User: The most distinctive feature of this site is a phenylalanine on one of the target's strands, with nonpolar and acidic residues nearby. The target is a HicB family antitoxin from Bilophila wadsworthia, part of a type II toxin-antitoxin system. What are the two starting sequences?

Expert: Nothing here is measured: the structures are computed, and each mutation's effect is inferred from how a structure prediction model rates the interface.
Target: MVRYYYAAFIPDEESGFSIFCPDFPEVASQGETVEECIDMAAEAIALSVEEYVKARKPLPEPCRLEEARRRIEKELAELEAPAAGEILYQLISAPIVDLSSGASC
Starting binder, 72 residues: MTRKEHLAKVIASRLRPSLADMPGRDSPDGRRARAAIDRLAESRATEEDLDFLRSFFGDQFRSAFDAIRRAQ

Computed backbone of the complex, before any changes:
Amino acid sequence: MVRYYYAAFIPDEESGFSIFCPDFPEVASQGETVEECIDMAAEAIALSVEEYVKARKPLPEPCRLEEARRRIEKELAELEAPAAGEILYQLISAPIVDLSSGASC
Amino acid sequence: MTRKEHLAKVIASRLRPSLADMPGRDSPDGRRARAAIDRLAESRATEEDLDFLRSFFGDQFRSAFDAIRRAQ
Repeated sequence: MVRYYYAAFIPDEESGFSIFCPDFPEVASQGETVEECIDMAAEAIALSVEEYVKARKPLPEPCRLEEARRRIEKELAELEAPAAGEILYQLISAPIVDLSSGASC
Repeated sequence: MTRKEHLAKVIASRLRPSLADMPGRDSPDGRRARAAIDRLAESRATEEDLDFLRSFFGDQFRSAFDAIRRAQ
């Protein structure tokens, strides 16, 4: 099973990006290029998904792009932490592995 | 704003609600975590602060702490 979650790639003054996911508060990463950021976001989200599955907790429901933008922009405004440029929103695939089925396959 | 500053501010702001929901939030370890989060938000967290926060919050936030340390 695969779910898709938005990640925000927030430009910094150093030609790279900070990466956050509105649906997973615990997820953060970084990258130098958009291609690297896609890979880093996928890895970070996968780690968080693994923790939910191990804890038998329901996964967050993916928000739509409009909500993701609203949450990220509100958060940065409240923290007075403006992006150095236009924020990129990317839909990231998150494979969901059932731990009980992973033991026998 | 630099990447380090962005990561520190956002991650600290996300750690605060997580701490507030923990049963140990008022313990000595919870108070130490609160102080370390405050230092993180100001880009003043030490390596010891980050090690403590990683241990206190467990694996749930490991990508966040890895990102902060890589940005150092």
The distinctive residue is the target's Phe20. In the starting model, Leu7, Val10 and Arg14 of the binder's first helix pack on it. The fourth helix and the loop before it cover the target's Glu26, Ala28 and Leu47. This starting design is the first template.

User: Take a mutant with arginine 14 to valine, in helix 1, and phenylalanine 61 to histidine, in the loop before helix 4. How does it fare?

Expert: It is expected to be a much weaker binder, so the template stays. Arg14 packs on the target's Phe20 and Pro25, hydrogen-bonds to the backbone of Pro25 and forms a salt bridge with Glu75. Phe61 packs on Glu26. The mutant has no reliable placement, so its new contacts can't be read. Valine has no charge to pair with Glu75, which may contribute, but the two mutations aren't separated.

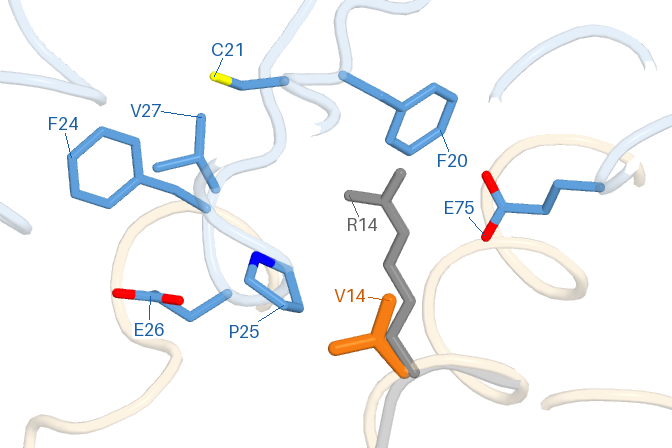
Arginine 14 to valine, laid onto the earlier design's pose, with the old side chain gray, the new one orange and target residues including Phe20, Pro25 and Glu75 blue. The close-ups each come from a single predicted structure, whose polar contacts are dashed; only those that persist from model to model count as bonds in the text.

User: What about serine 13 to valine, in helix 1, with glutamine 60 to lysine, in the loop?

Expert: This mutant comes out behind in the prediction, and the template is kept. Both positions hold their contacts: residue 13 still packs on the target's Leu79 and residue 60 on Glu26. Elsewhere, Arg3 trades its salt bridge with Asp12 for other hydrogen bonds, and Ala67 loses a backbone hydrogen bond to Gln30. Lysine's charge should suit Glu26, so the contacts don't clearly explain the result.

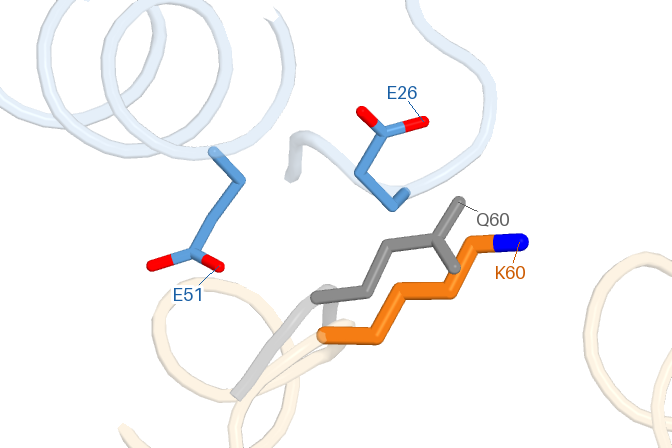
Glutamine 60 to lysine, near the target's Glu26 and Glu51.

User: Now the two ends of the binder: methionine 1 to asparagine, threonine 2 to serine, and alanine 71 to glutamine in helix 4?

Expert: A weaker binder is expected, and the template doesn't change. Met1 had backbone hydrogen bonds to the target's Glu13 and packed on Ala81; Asn1 only grazes Asp12. There are gains too. The Ser2 side chain hydrogen-bonds to the backbone of Glu13, and Gln71 packs on and hydrogen-bonds to Gln30, which Ala71 hardly met. Perhaps small, polar asparagine replaces methionine's nonpolar packing poorly, though the trio can't be untangled.

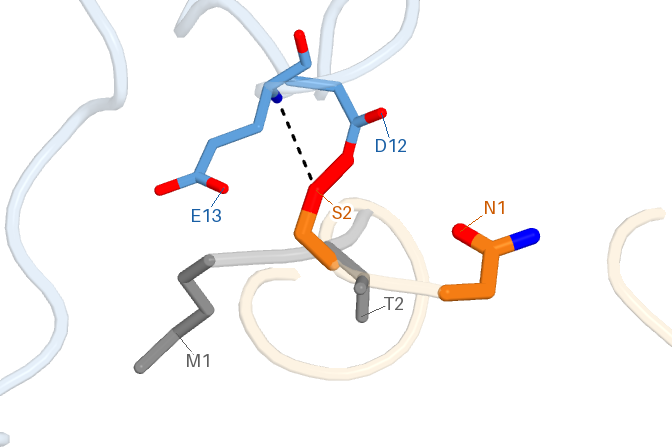
Methionine 1 to asparagine and threonine 2 to serine, with the old binder laid onto the new pose, near the target's Asp12 and Glu13.

User: Does glutamine 60 to leucine, on its own, change anything?

Expert: Hardly: the prediction puts it level with the template, which stays in place. Gln60 packs on the target's Glu26, and Leu60 packs on both Glu26 and Glu51. Leucine gives up polarity but still lies against the nonpolar parts of these side chains, which may be why little shifts.

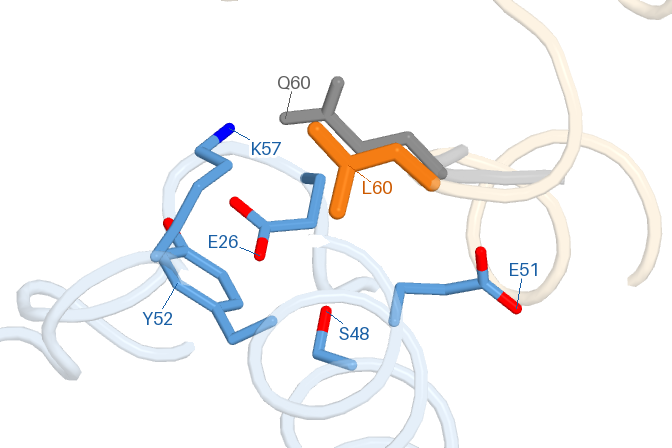
Glutamine 60 to leucine, near the target's Glu26, Ser48, Glu51 and Tyr52.

User: And aspartate 59 to proline, in the loop, together with alanine 64 to methionine in helix 4?

Expert: This mutant is expected to be a stronger binder, and both mutations enter the template. Asp59 sat close to the target's Glu51, negative beside negative; Pro59 packs on that residue instead. Ala64 made only slight contact with Glu26 and Ala28, while Met64 packs on both. Gln60 also gains a hydrogen bond to Glu26. Relief of the like charges and the larger side chain at 64 are both plausible reasons, and the pair leaves their shares unknown.

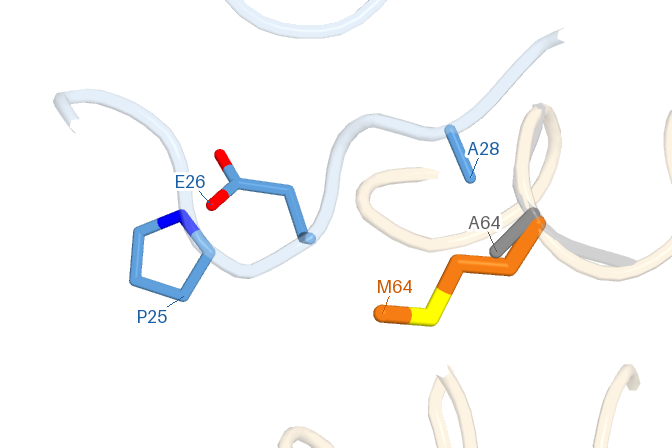
Alanine 64 to methionine, near the target's Pro25, Glu26 and Ala28.

User: With that template, what do phenylalanine 61 to lysine and methionine 64 to histidine do?

Expert: They come out far behind in the prediction, so neither is carried forward. Lys61 all but loses the target's Glu26, which Phe61 packed on. His64 looks busier than Met64: its side chain hydrogen-bonds to the backbone of Pro25 and Glu26, and it packs on Glu26, Val27 and Ala28. Yet Ser63 loses its packing on Ala44, and Arg14 a hydrogen bond to the backbone of Cys21. Local gains at 64 evidently don't rescue the modelled interface, and which mutation does the harm is unresolved.

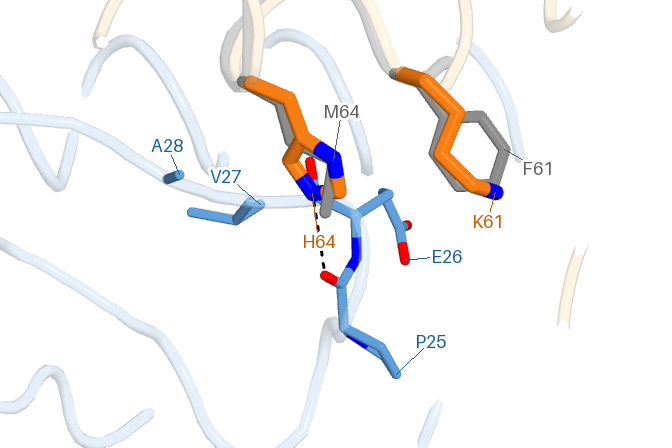
Phenylalanine 61 to lysine and methionine 64 to histidine, near the target's Pro25, Glu26, Val27 and Ala28.

User: Suppose three positions become aromatic: leucine 7 to tyrosine in helix 1, and methionine 64 to phenylalanine and alanine 67 to tyrosine in helix 4?

Expert: A much weaker binder is expected, and the template stands. Leu7 packs on the target's Ser18, Phe20 and Gln30, Met64 on Glu26 and Ala28, and Ala67 on Ala28 and Ser29. The model can't place the mutant dependably, so no replacement contacts can be described. Tyrosine is far larger than alanine, so crowding at 67 is one possible cause among the three mutations.

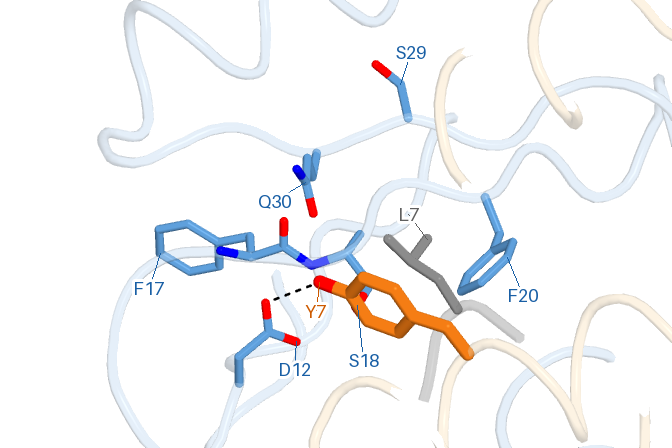
Leucine 7 to tyrosine, near the target's Ser18, Phe20 and Gln30.

User: What follows from histidine 6 to threonine in helix 1, with glutamine 60 to leucine and phenylalanine 61 to tyrosine in the loop?

Expert: The mutant comes out ahead in the prediction and becomes the template. His6 packed on the target's Ile10 and Ala81 and hydrogen-bonded to Ser18 and the backbone of Ala81; Thr6 has only packing on Phe20. Leu60 gives up a hydrogen bond to Glu26 but packs on Glu26, Ser48, Glu51 and Tyr52. Tyr61 keeps the packing on Glu26. Leucine's broader nonpolar contact may help, but that mutation alone was neutral in the earlier template, so the credit stays shared.

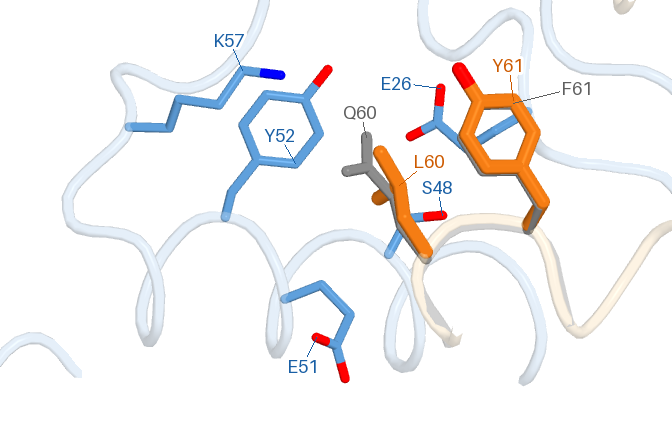
Glutamine 60 to leucine and phenylalanine 61 to tyrosine, near the target's Glu26, Ser48, Glu51 and Tyr52.

User: How about arginine 62 to leucine and alanine 71 to arginine, both in helix 4?

Expert: No real difference is predicted, and the template is retained. Arg62 packs on the target's Leu47, which Leu62 scarcely reaches. Arg71 finds no lasting partner, and Ala71 had only a slight contact with Gln30. Met64 also loses its packing on Ala28. Arginine's longer side chain may explain its better reach to Leu47, but losing that contact costs little here.

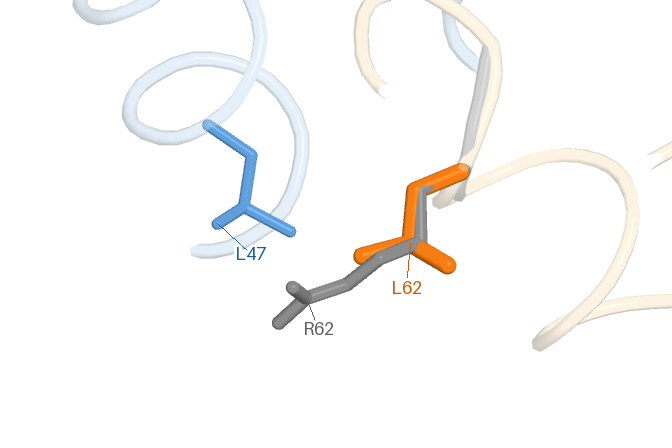
Arginine 62 to leucine, near the target's Leu47.

User: Next, arginine 3 to tyrosine and valine 10 to arginine in helix 1, plus alanine 67 to histidine in helix 4?

Expert: That mutant is expected to be a far weaker binder, so the template remains. Arg3 forms a salt bridge with the target's Glu32, hydrogen-bonds to Gln30 and packs along Asp12, Gly16 and Phe17. Val10 packs on Phe20 and Leu79, and Ala67 on Ala28 and Ser29. The mutant's own placement is too uncertain to read. A charged arginine in place of valine would suit Phe20 and Leu79 poorly, which is a likely but unisolated problem.

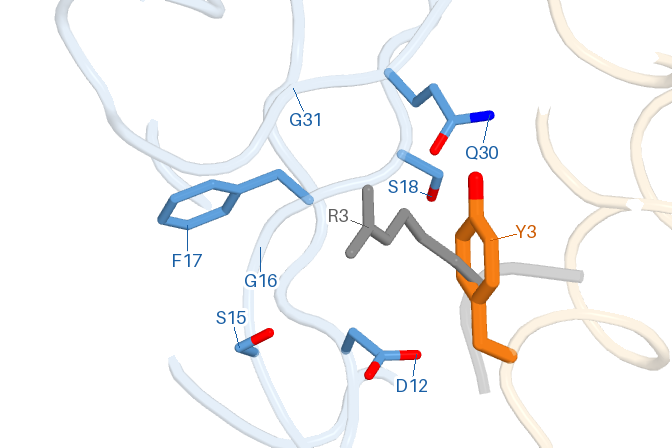
Arginine 3 to tyrosine, laid onto the earlier design's pose, near the target's Asp12, Gly16, Phe17 and Gln30.

User: And methionine 64 to arginine with arginine 70 to glutamate, both in helix 4?

Expert: It falls far behind in the prediction, and the template is unchanged. Arg64 keeps Met64's packing on the target's Glu26 and Ala28 and adds side-chain hydrogen bonds to the backbone of Pro25 and Glu26. Arg70 had a salt bridge with Glu36, packed on Gln30 and hydrogen-bonded to its backbone; Glu70 barely meets Gln30 and Met40. Swapping a positive charge for a negative one near Glu36 probably hurts, though position 64 changed too.

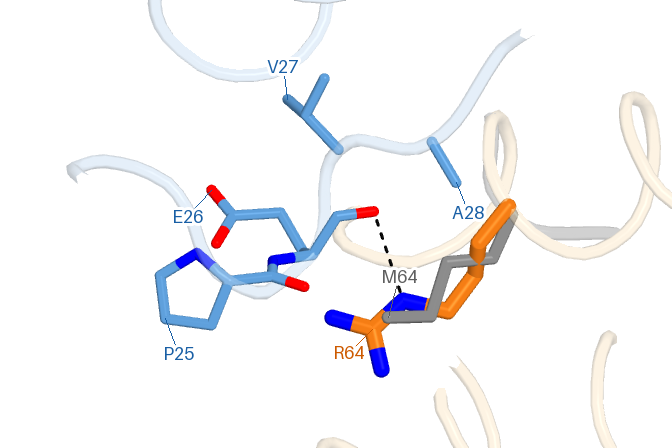
Methionine 64 to arginine, near the target's Pro25, Glu26, Val27 and Ala28.

User: What if threonine 2 becomes alanine, arginine 62 lysine and arginine 70 proline?

Expert: A weaker binder is expected, and the template is kept. Ala2 loses Thr2's packing on the target's Glu13, and Met1 loses its hydrogen bonds to Glu13 and its packing on Ala81. Lys62 still packs on Leu47. Pro70 has no steady contact, so the salt bridge with Glu36 is gone. Proline can't supply that positive charge, a plausible part of the loss, but not one that can be isolated.

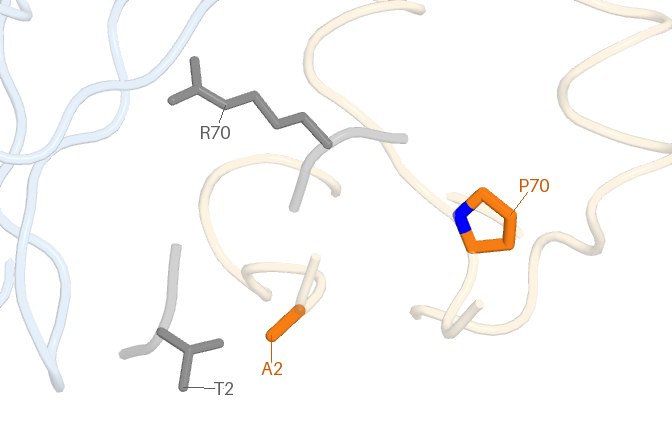
Threonine 2 to alanine and arginine 70 to proline, with the old binder laid onto the new pose and no target residue close enough to be drawn.

User: Consider methionine 1 to asparagine, serine 13 to leucine and leucine 60 to phenylalanine.

Expert: The mutant comes out behind in the prediction, leaving the template as it is. Asn1 keeps one backbone hydrogen bond with the target's Glu13 and the packing on Ala81, but loses another bond to Glu13. Leu13 packs on Glu75 as well as Leu79, where Ser13 had only Leu79. Phe60 keeps Glu26, Glu51 and Tyr52 but drops Ser48. With gains and losses mixed, the contacts don't settle the cause.

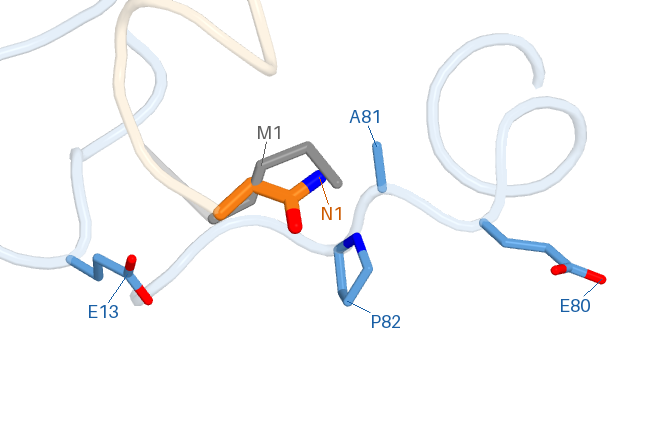
Methionine 1 to asparagine, near the target's Glu13, Glu80, Ala81 and Pro82.

User: Do two isoleucines suit the site, with valine 10 to isoleucine in helix 1 and methionine 64 to isoleucine in helix 4?

Expert: Together they are expected to make a weaker binder, so the template holds. Ile10 keeps Val10's packing on the target's Phe20 and Leu79 and adds Leu76. Ile64 keeps Glu26 but loses Ala28. Thr2 also loses its packing on Glu13. Isoleucine is shorter than methionine, which may explain the lost reach at 64, but the pair doesn't show which mutation matters more.

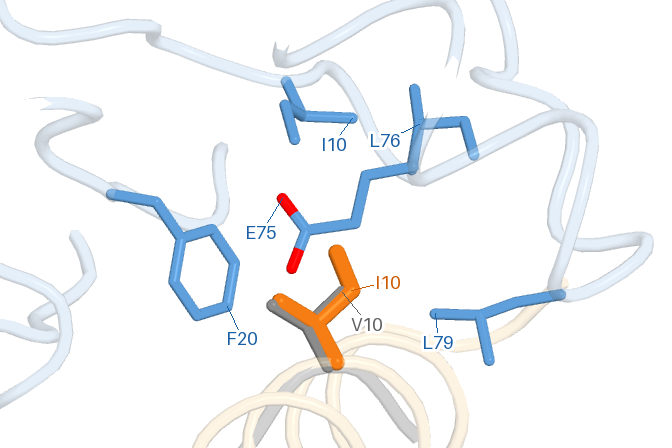
Valine 10 to isoleucine, near the target's Phe20, Leu76 and Leu79.

User: What about threonine 2 to tryptophan, arginine 14 to glycine and tyrosine 61 to alanine?

Expert: A much weaker binder is expected, and the template stays. Thr2 packs on the target's Glu13 and Tyr61 on Glu26. Arg14 packs on Phe20 and Pro25, pairs with Glu75 and hydrogen-bonds to the backbone of Cys21 and Pro25. No trustworthy placement emerges for the mutant. Glycine has no side chain to do any of Arg14's work, a likely contributor, although three positions changed at once.

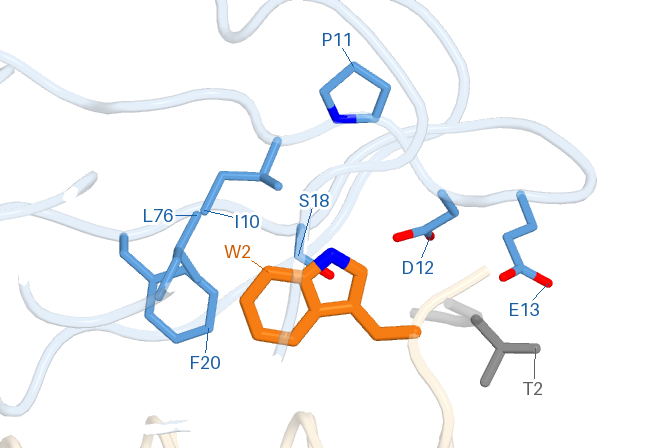
Threonine 2 to tryptophan, near the target's Asp12, Glu13, Ser18 and Phe20.

User: And threonine 2 to valine, valine 10 to proline and arginine 70 to lysine?

Expert: The prediction calls it even, so the template isn't replaced. Val2 packs on the target's Asp12, Phe17, Ser18 and Gln30 rather than Glu13. Met1 shifts, exchanging its Glu13 and Ala81 contacts for backbone hydrogen bonds to Ser15 and Glu32. Pro10 still packs on Phe20 and Leu79. Lys70 loses the hydrogen bond to Gln30's backbone but keeps the salt bridge with Glu36, as its matching positive charge would suggest.

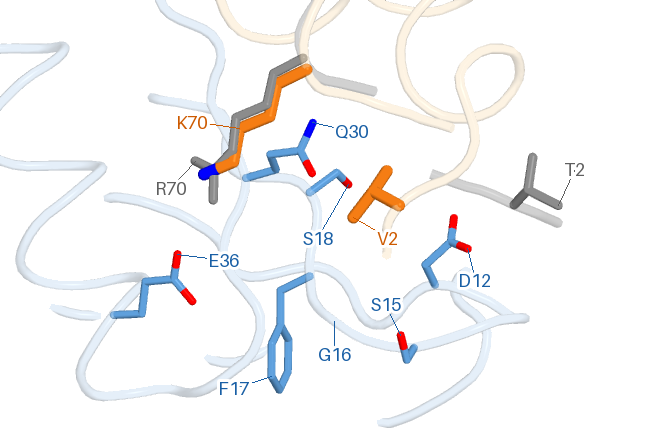
Threonine 2 to valine and arginine 70 to lysine, with the old binder laid onto the new pose, near the target's Asp12, Phe17, Gln30 and Glu36.

User: Now a single mutation in helix 1: lysine 4 to leucine?

Expert: It is expected to be a stronger binder and joins the template. Neither Lys4 nor Leu4 has a steady contact with the target. Nearby, Arg3 regains its salt bridge with the target's Asp12 while losing a backbone hydrogen bond to it, and Thr6 loses its packing on Phe20. The gain belongs to this mutation, but the contacts don't explain it.

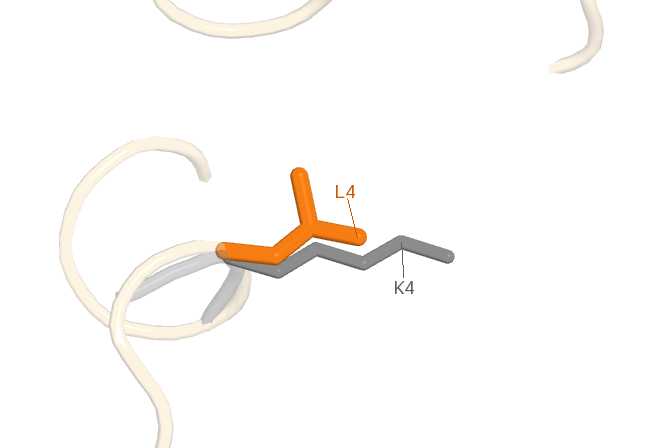
Lysine 4 to leucine, with no target residue close enough to be drawn.

User: How do proline 17 to asparagine, in helix 1, and aspartate 26 to tyrosine, in a loop, behave together?

Expert: The pair comes out ahead in the prediction, and both mutations are adopted. None of the old or new side chains steadily touches the target. Arg3 gains a backbone hydrogen bond to the target's Glu14 but loses a side-chain one to the backbone of Ser15, and Thr6 now packs on Ser18. These small shifts don't account for the result, and the two mutations can't be told apart.

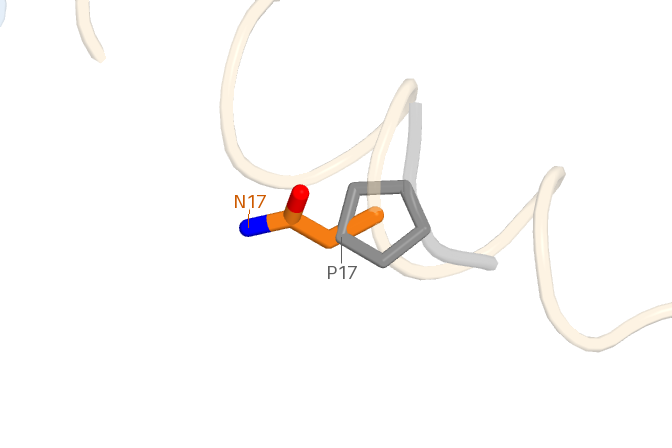
Proline 17 to asparagine, with no target residue close enough to be drawn.

User: Which design is the overall best, and how does it compare with the start?

Expert: It is this last template, expected to be a far stronger binder than the starting design. It carries leucine 4, threonine 6, asparagine 17, tyrosine 26, proline 59, leucine 60, tyrosine 61 and methionine 64.
Final binder: MTRLETLAKVIASRLRNSLADMPGRYSPDGRRARAAIDRLAESRATEEDLDFLRSFFGPLYRSMFDAIRRAQ

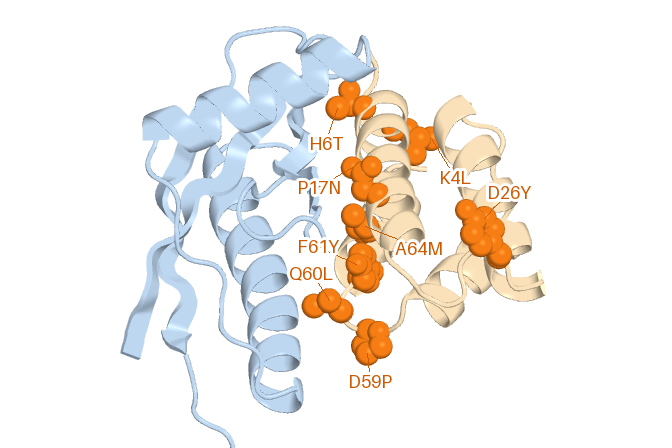
The whole final complex, with the target pale blue, the binder pale orange and the side chains that differ from the start shown as orange spheres.

User: So what does this target want from a binder?

Expert: The predictions favor compact nonpolar side chains at 7 and 10, against the target's Phe20 and Leu79. Tyrosine at 7 and arginine at 10 appear only in mutants that fall far behind. Arginine 14 looks worth keeping beside Phe20, Pro25 and Glu75, since valine and glycine both sit in much weaker predicted mutants. Positive charge also suits position 3, near Asp12 and Glu32, and position 70, near Glu36, where lysine is tolerated but glutamate and proline accompany losses.

Around Glu26, the predictions favor an aromatic ring at 61 and methionine at 64; the replacements tried for methionine all sit in weaker predicted mutants, even those with extra hydrogen bonds. Position 60 accepts leucine, and 59 is better without a negative charge facing Glu51. Alanine 67 probably needs to stay small, and methionine 1 is safer than asparagine. Most of these lessons come from combined mutations, so they are leanings rather than proofs. Positions 4, 17 and 26 add a caution: a mutation can improve the prediction without touching the target, so contacts alone are an incomplete guide.